Biochemist: The target is a DUF3303 domain-containing protein from the Bacteroidota/Chlorobiota group.

Target sequence: MDRYLVISPHIEADCKRAIVAIEAAGFITHFDWGCKGGEHCGWAIVEADSAKEAMLVVPSNSRQTARAVKLVKFSPAEVMAMHKP

Starting minibinder: SIGERLVREHIRYLRSGEIRSADQAEQAIQNFLHRYLKSGARGYDEASRYALKQLKVVPDYQKHPMTEEGLREAIREVVEKAEELLRVIRAMN

This is the structural model for those sequences.
């Protein structure tokens, strides 16, 4: 399993509808929202086996405008190891 | 426990024969997770992971001939995973 950033943009007019739909699907606690900061988008970090699976936290009506990005972490040691020969 | 009851009720509904479409199966899984979240019961993270994986299974059978048997096979797989979830939730209590 990998970590994915799910990105679910919406227009301002849909903000309430988007939040309500994700709550009804049971996944609201996974999401952070940018609406009050002027960015009309919800983001969730989820563990999944694929980007397609991760996208399923977004209800089907909104899934077409969403995307998921596979995440990795780099430790300080890993970054130091990136120094070229 | 409340979490155990919710999972057992979810399994009972999945086995009821009332689910006749992929959309209804998806709704059943979402409704289960929503009720689990609202209950405040321990094990929401586990229930959430279960739900996400089973939402994948239901849409995947739609890439091939959509038949009553295909849907029943998908639901049978969902039931097996829900039974695993029940075991995990019981171990928490």
């Amino acid at each position: 399993m990998d970590r994915y950033l799910v990105i679910s943009p919406h227009i301002e007019a849909d903000c309430k509808r988007a939040i309500v739909a994700i709550e009804a699907a049971g996944f609201i606690t996974h999401f952070d929202w940018g609406c009050k900061g002027g960015e009309h988008c919800g983001w969730a970090i989820v563990e999944a086996d694929s980007a397609k699976e991760a996208m399923l936290v977004v209800p089907s009506n909104s899934r077409q405008t969403a995307r998921a990005v596979k995440l990795v972490k780099f430790s300080p040691a890993e970054v130091m190891a990136m120094h070229k020969p | 426990s409340i979490g155990e009851r919710l999972v057992r009720e979810h399994i009972r509904y999945l086995r009821s024969g009332e689910i006749r479409s992929a959309d209804q199966a998806e709704q059943a899984i979402q409704n289960f997770l929503h009720r689990y979240l609202k209950s405040g019961a321990r094990g929401y993270d586990e229930a959430s992971r279960y739900a996400l994986k089973q939402l994948k299974v239901v849409p995947d059978y739609q890439k091939h001939p959509m038949t009553e048997e295909g849907l029943r096979e998908a639901i049978r797989e969902v039931v097996e995973k829900a039974e695993e979830l029940l075991r995990v939730i019981r171990a928490m209590n």

Structural biologist: Every structure and binding effect here is computed by a prediction model, not measured.

Biochemist: True or false: a candidate with binder Gln30 to Glu and His34 to Arg would outperform the starting design, our parent.

Structural biologist: False, it is predicted to underperform badly, with no reliable placement on the target. In the parent's second helix, Gln30 rests on target Ala25, while His34 hydrogen-bonds to target Glu23 and touches Ala24. Either new charge might disturb that patch.

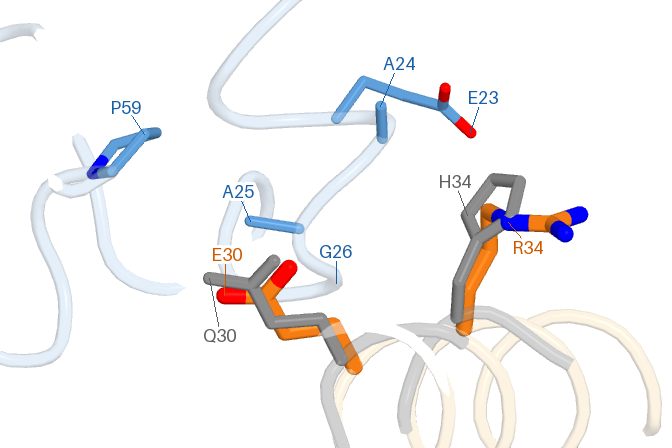
Gln30 to Glu and His34 to Arg near target Glu23, Ala24 and Ala25, with old side chains gray, new ones orange and target residues blue. Each close-up shows one of several predicted models, with close polar atoms joined by dashes; only those that persist from model to model count as bonds in the text.

Biochemist: What would you expect Leu33 to Glu with Tyr44 to Leu to do to binding?

Structural biologist: Probably weaken it greatly; the model cannot settle on a complex. Leu33 covers target Gly26 and Phe27, an unwelcoming spot for a charge. Tyr44, in the third helix, hydrogen-bonds to target Thr29 and the Gly26 backbone, which a leucine side chain cannot do. Either could be responsible.

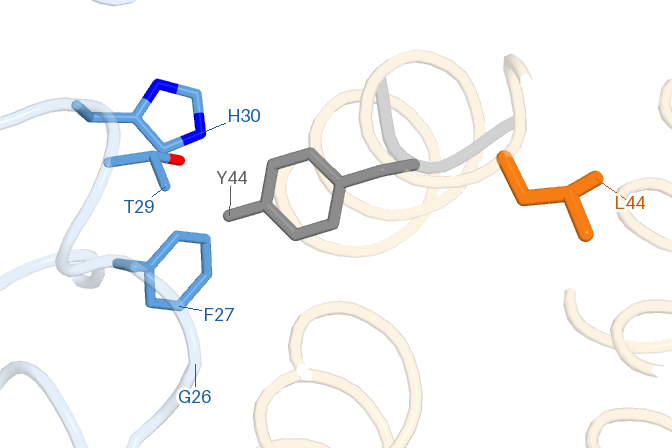
Tyr44 to Leu, overlaid on the parent's pose, near target Gly26 and Thr29.

Biochemist: Does Ala51 to Val with Leu52 to Ser cost us anything?

Structural biologist: Yes, much of the predicted binding, and the docking becomes uncertain. Ala51 only grazes target Phe27, but Leu52 nestles against target Glu53, Leu56 and Val57. Serine probably leaves that surface uncovered, though valine may contribute too.

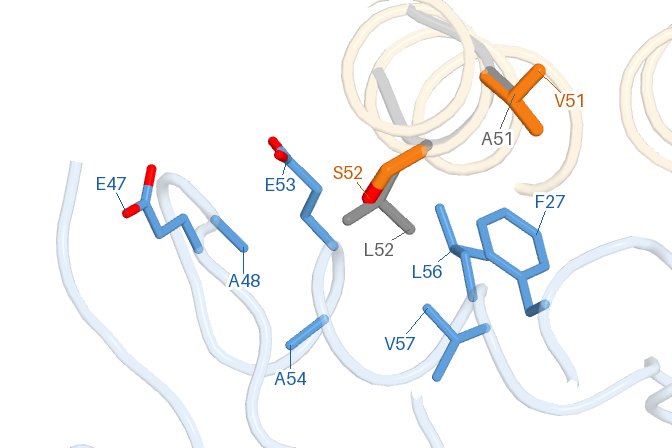
Ala51 to Val and Leu52 to Ser, overlaid on the parent's pose, near target Phe27, Leu56 and Val57.

Biochemist: If Tyr44 to His were the only difference, would binding stay the same?

Structural biologist: No, it is predicted to fall sharply, leaving no dependable pose. Histidine can hydrogen-bond, but it is shorter and probably cannot reach target Gly26 and Thr29 as tyrosine does.

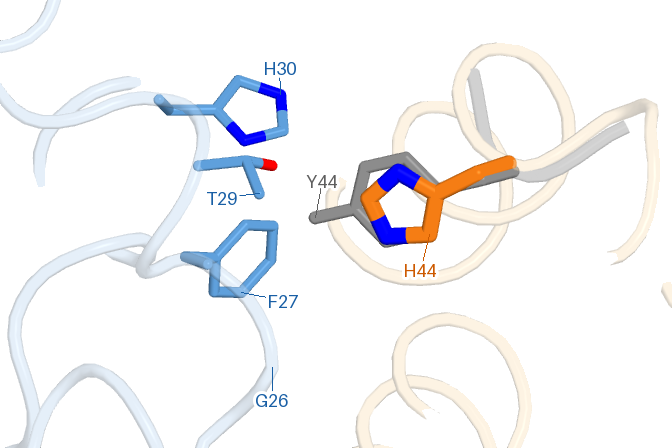
Tyr44 to His near target Gly26 and Thr29.

Biochemist: True or false: Leu55 to Trp with Lys56 to Asn would boost affinity.

Structural biologist: False, predicted affinity goes down. Trp55 lies against target Phe27 and Leu56, as the leucine did. Asn56 gives up the lysine's packing and salt bridge with target Glu53 and merely brushes target Leu56. This candidate alone cannot separate the effects.

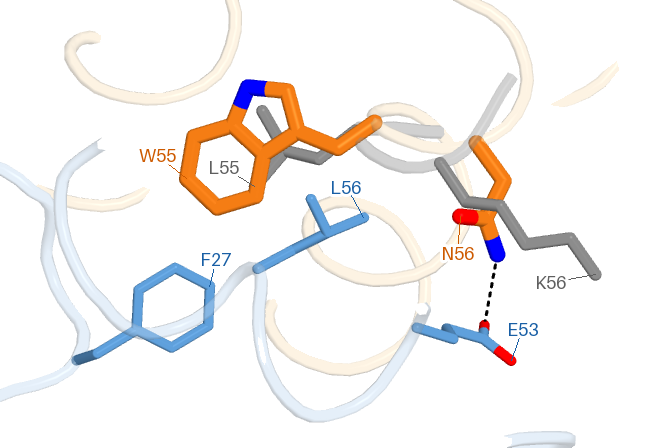
Leu55 to Trp and Lys56 to Asn near target Phe27, Glu53 and Leu56.

Biochemist: Does Leu55 to Trp on its own lose affinity?

Structural biologist: Yes, heavily in the prediction, with no convincing complex. Tryptophan may be too bulky beside target Phe27 and Leu56. Asn56 apparently softened the damage, though the contacts don't say how.

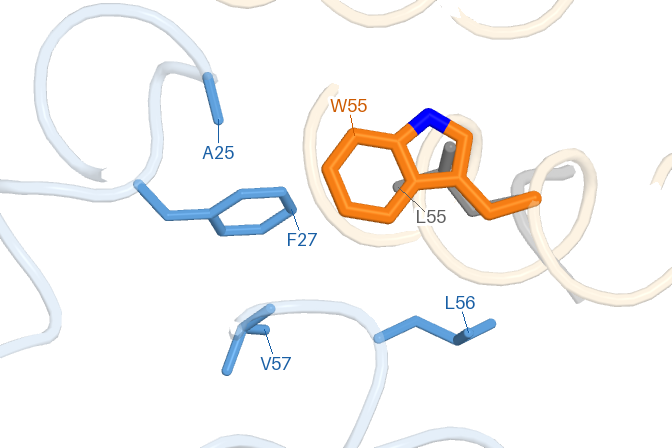
Leu55 to Trp near target Phe27 and Leu56.

Biochemist: True or false: Leu33 to Phe would outperform the parent.

Structural biologist: False, it is expected to fall far short and has no trustworthy pose. Phenylalanine is still hydrophobic, so the fit against target Gly26 and Phe27 probably depends on shape too.

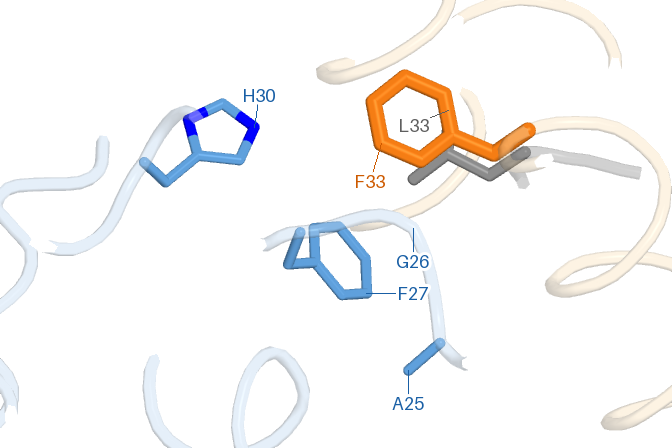
Leu33 to Phe near target Gly26 and Phe27.

Biochemist: What should Gln30 to Leu with Ala51 to Met do?

Structural biologist: Probably weaken binding a great deal; the binder's position becomes unclear. Leucine removes a polar group beside target Ala25, and methionine adds bulk near target Phe27. I can't tell which matters.

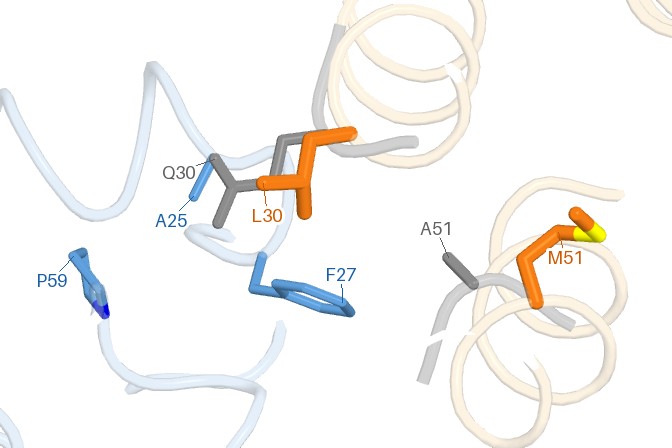
Gln30 to Leu and Ala51 to Met near target Ala25 and Phe27.

Biochemist: Is there a cost to Leu37 to His with Tyr44 to His?

Structural biologist: Yes, a large predicted loss, again without a reliable pose. Both original residues meet target Thr29, Leu37 by packing and Tyr44 by a hydrogen bond. His44 was already damaging alone, so we learn little about His37.

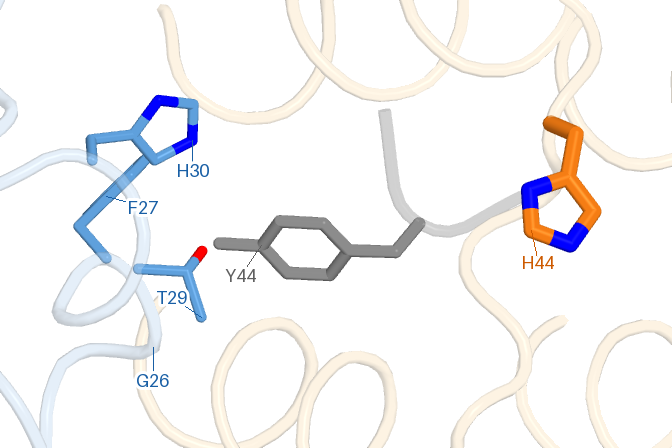
Tyr44 to His, overlaid on the parent's pose, near target Gly26 and Thr29.

Biochemist: With just Leu33 to Met and His34 to Arg, would binding stay the same?

Structural biologist: No, it drops steeply in the model. Met33 still covers target Gly26 and Phe27, and Arg34 trades histidine's hydrogen bond for a salt bridge with target Glu23 while still touching Ala24. However, binder Leu52 loses its packing on target Glu53, and binder Lys56 its salt bridge there. The pair may shift the whole binder.

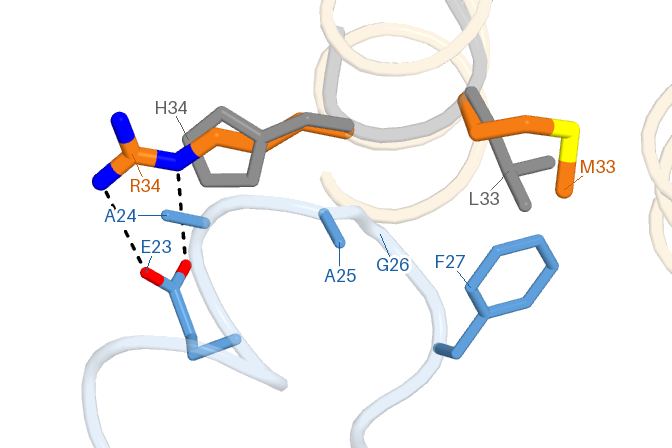
Leu33 to Met and His34 to Arg near target Glu23, Ala24, Gly26 and Phe27.

Biochemist: True or false: Tyr44 to Leu alone would boost affinity.

Structural biologist: False, computed affinity plunges and no pose is credible. Like histidine, leucine probably cannot replace the hydrogen bonds to target Gly26 and Thr29. This mutation could suffice to explain the earlier result with Glu33.

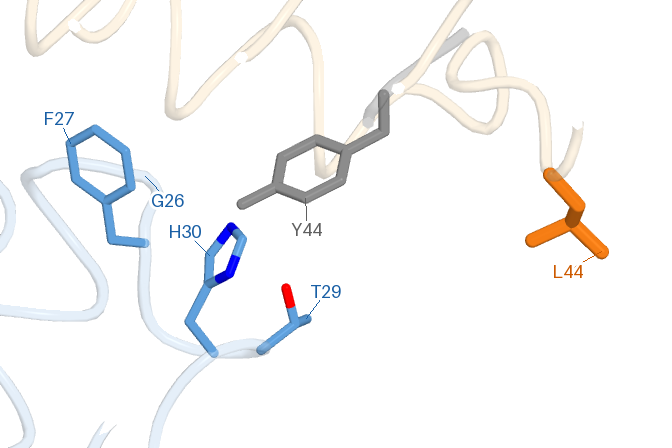
Tyr44 to Leu, overlaid on the parent's pose, beside target Gly26, Phe27 and Thr29.

Biochemist: Does Leu55 to Asp lose affinity?

Structural biologist: Yes, a great deal is predicted to go, along with any clear docking. Aspartate puts a short, charged side chain against hydrophobic target Phe27 and Leu56, where shedding its water is probably costly.

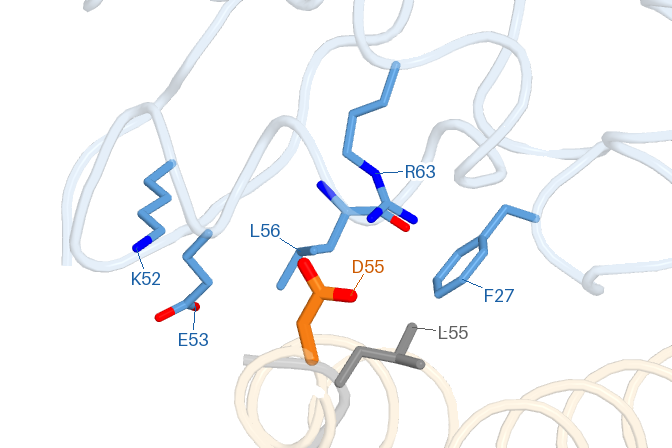
Leu55 to Asp, overlaid on the parent's pose, near target Phe27 and Leu56.

Biochemist: True or false: His34 to Gln with Leu55 to Phe would beat the parent.

Structural biologist: False, it is predicted to trail far behind, with its placement unresolved. Glutamine may not reproduce histidine's fit on target Glu23 and Ala24, and phenylalanine may crowd target Phe27 and Leu56. Neither is isolated here.

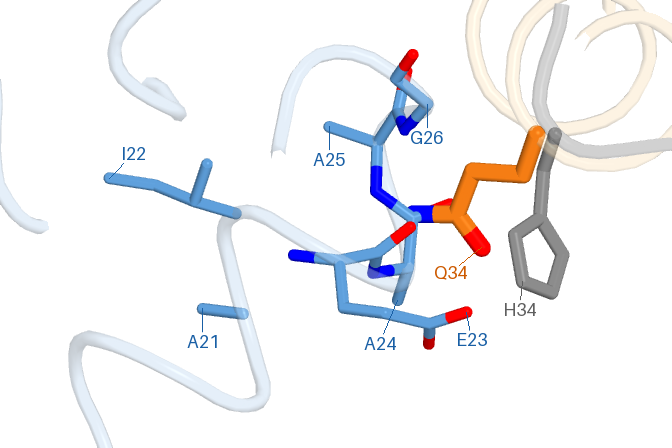
His34 to Gln, overlaid on the parent's pose, near target Glu23 and Ala24.

Biochemist: What would you expect from Lys56 to Leu with Pro59 to His?

Structural biologist: Probably stronger binding, so this becomes the parent. Binder Leu56 loses the salt bridge to target Glu53 but packs against target Lys52, Glu53 and Leu56; even charged residues offer hydrocarbon stems to lean on. Binder position 59 has no steady contact either way, though removing proline may help the third helix. The credit could belong to either mutation.

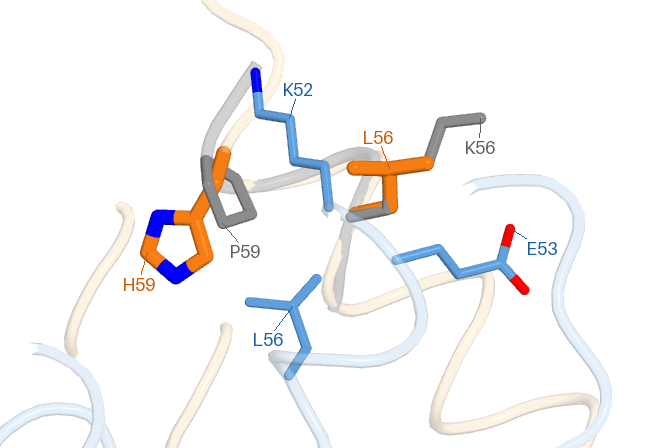
Lys56 to Leu and Pro59 to His near target Lys52, Glu53 and Leu56.

Biochemist: Does Tyr44 to Phe with Leu52 to Tyr cost us anything?

Structural biologist: Yes, predicted binding falls a long way. Tyr52 keeps leucine's partners, adds target Phe27, Val46 and Glu47, and hydrogen-bonds to the Glu47 backbone. Binder Arg49, Ala51 and Lys53 gain contacts too. But Phe44, lacking the hydroxyl, loses both hydrogen bonds and rests on target His30. That loss may outweigh the additions, though Tyr52 could share the blame.

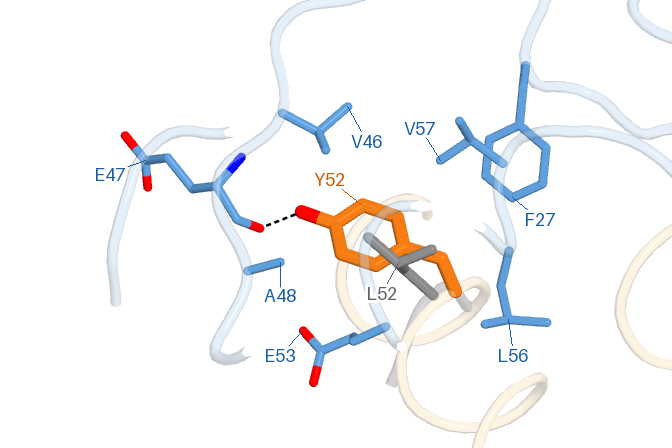
Leu52 to Tyr near target Phe27, Glu47, Leu56 and Val57.

Biochemist: If Ile2 to Glu were the only difference, would binding stay the same?

Structural biologist: No, it is predicted to increase, and this becomes the parent. Neither residue makes steady target contact from the first helix. Elsewhere, binder Leu52 gains target Phe27, binder His59 meets target Leu56, and binder Asp60 forms a salt bridge with target Lys52, while binder Lys53 loses one with target Glu53. Glutamate can stabilize the start of a helix, but the contacts don't establish the cause.

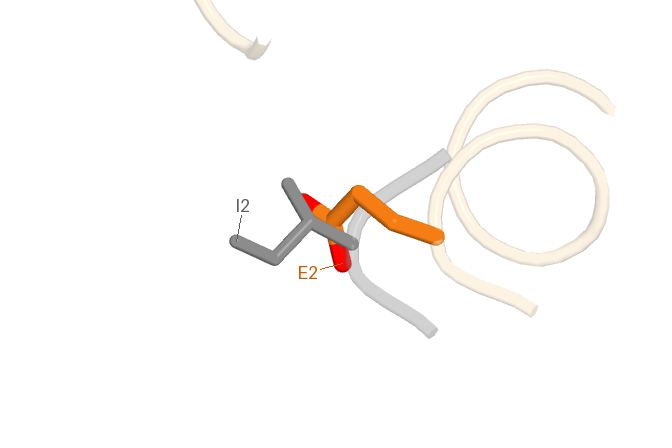
Ile2 to Glu, with no target residue close enough to draw.

Biochemist: True or false: Leu55 to Lys would boost affinity.

Structural biologist: False, modelled affinity goes down. Lysine still packs on target Leu56 and hydrogen-bonds to its backbone, but leaves target Phe27 and brings a positive charge near target Arg63. Binder Ser48 also loses its hydrogen bond to target His30. Poorer packing and repulsion plausibly both matter.

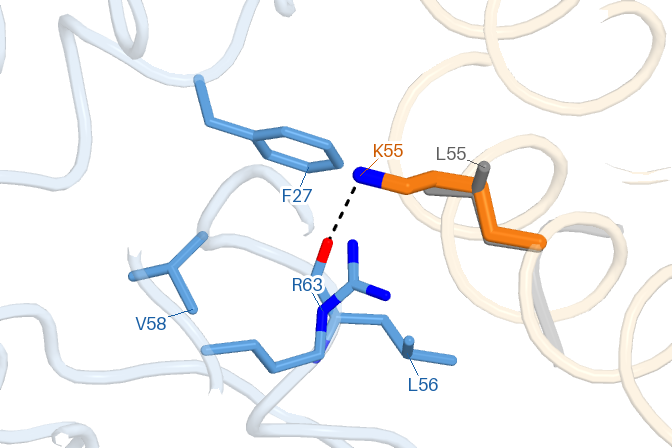
Leu55 to Lys near target Phe27, Leu56 and Arg63.

Biochemist: Does Leu52 to Lys lose affinity?

Structural biologist: Yes, the prediction is weaker. Lysine keeps target Phe27 and Val57 and hydrogen-bonds to the target's Glu47 backbone, but lets go of target Glu53 and Leu56. Binder Tyr44 also switches its hydrogen bond from target Thr29 to His30. Branched leucine seems to fill this site better.

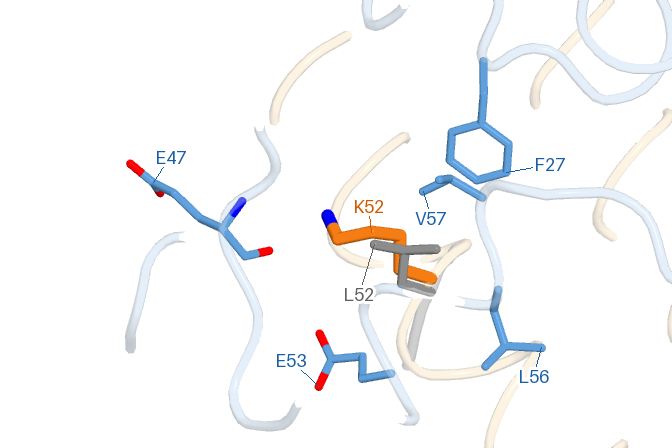
Leu52 to Lys near target Phe27, Glu47, Leu56 and Val57.

Biochemist: True or false: Leu55 to Ala would outperform the parent.

Structural biologist: False, it is predicted to do far worse. Alanine touches target Leu56 but no longer reaches Phe27, and binder His59 and Asp60 lose their contacts. Binder Lys53 regains its salt bridge to target Glu53, as in both lysine candidates, without rescuing it. Alanine is probably too small.

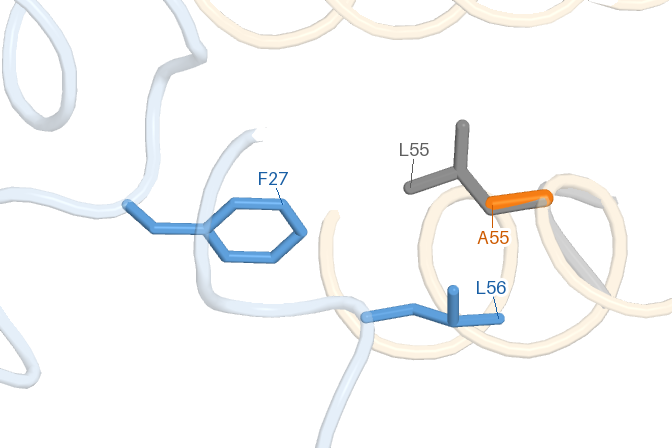
Leu55 to Ala near target Phe27 and Leu56.

Biochemist: Which design comes out best?

Structural biologist: The one carrying Ile2 to Glu, Lys56 to Leu and Pro59 to His. It is predicted to bind far better than the start, with a confidently modelled interface.

Its sequence is: SEGERLVREHIRYLRSGEIRSADQAEQAIQNFLHRYLKSGARGYDEASRYALKQLLVVHDYQKHPMTEEGLREAIREVVEKAEELLRVIRAMN

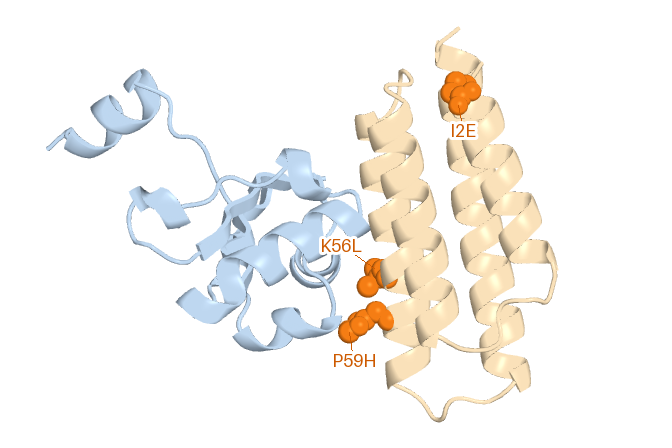
The final complex, with the target pale blue, the binder pale orange and side chains that differ from the start as orange spheres.

Biochemist: So what does this target want from a binder?

Structural biologist: The predictions favor leucine-sized hydrophobic side chains around target Phe27 and Leu56: binder Leu33, Leu52 and Leu55, extended by binder Leu56, which arrived together with His59. They also favor Tyr44, whose hydroxyl links to target Gly26 and Thr29, and glutamate at binder position 2, away from the interface.

Binder Gln30, His34, Leu37 and Ala51 seem worth keeping, though none was changed alone. Around the edge, the best model has binder Ser48 hydrogen-bonded to target His30, and binder Glu26, Arg49, Lys53 and Asp60 in salt bridges with target Arg63, Glu47, Asp49 and Lys52, respectively.

The predictions argue against replacing binder Tyr44, placing bulky rings at 33 or 55, shrinking 55, or putting charge at 52 or 55. A new hydrogen bond or salt bridge does not appear to repay disturbing that core.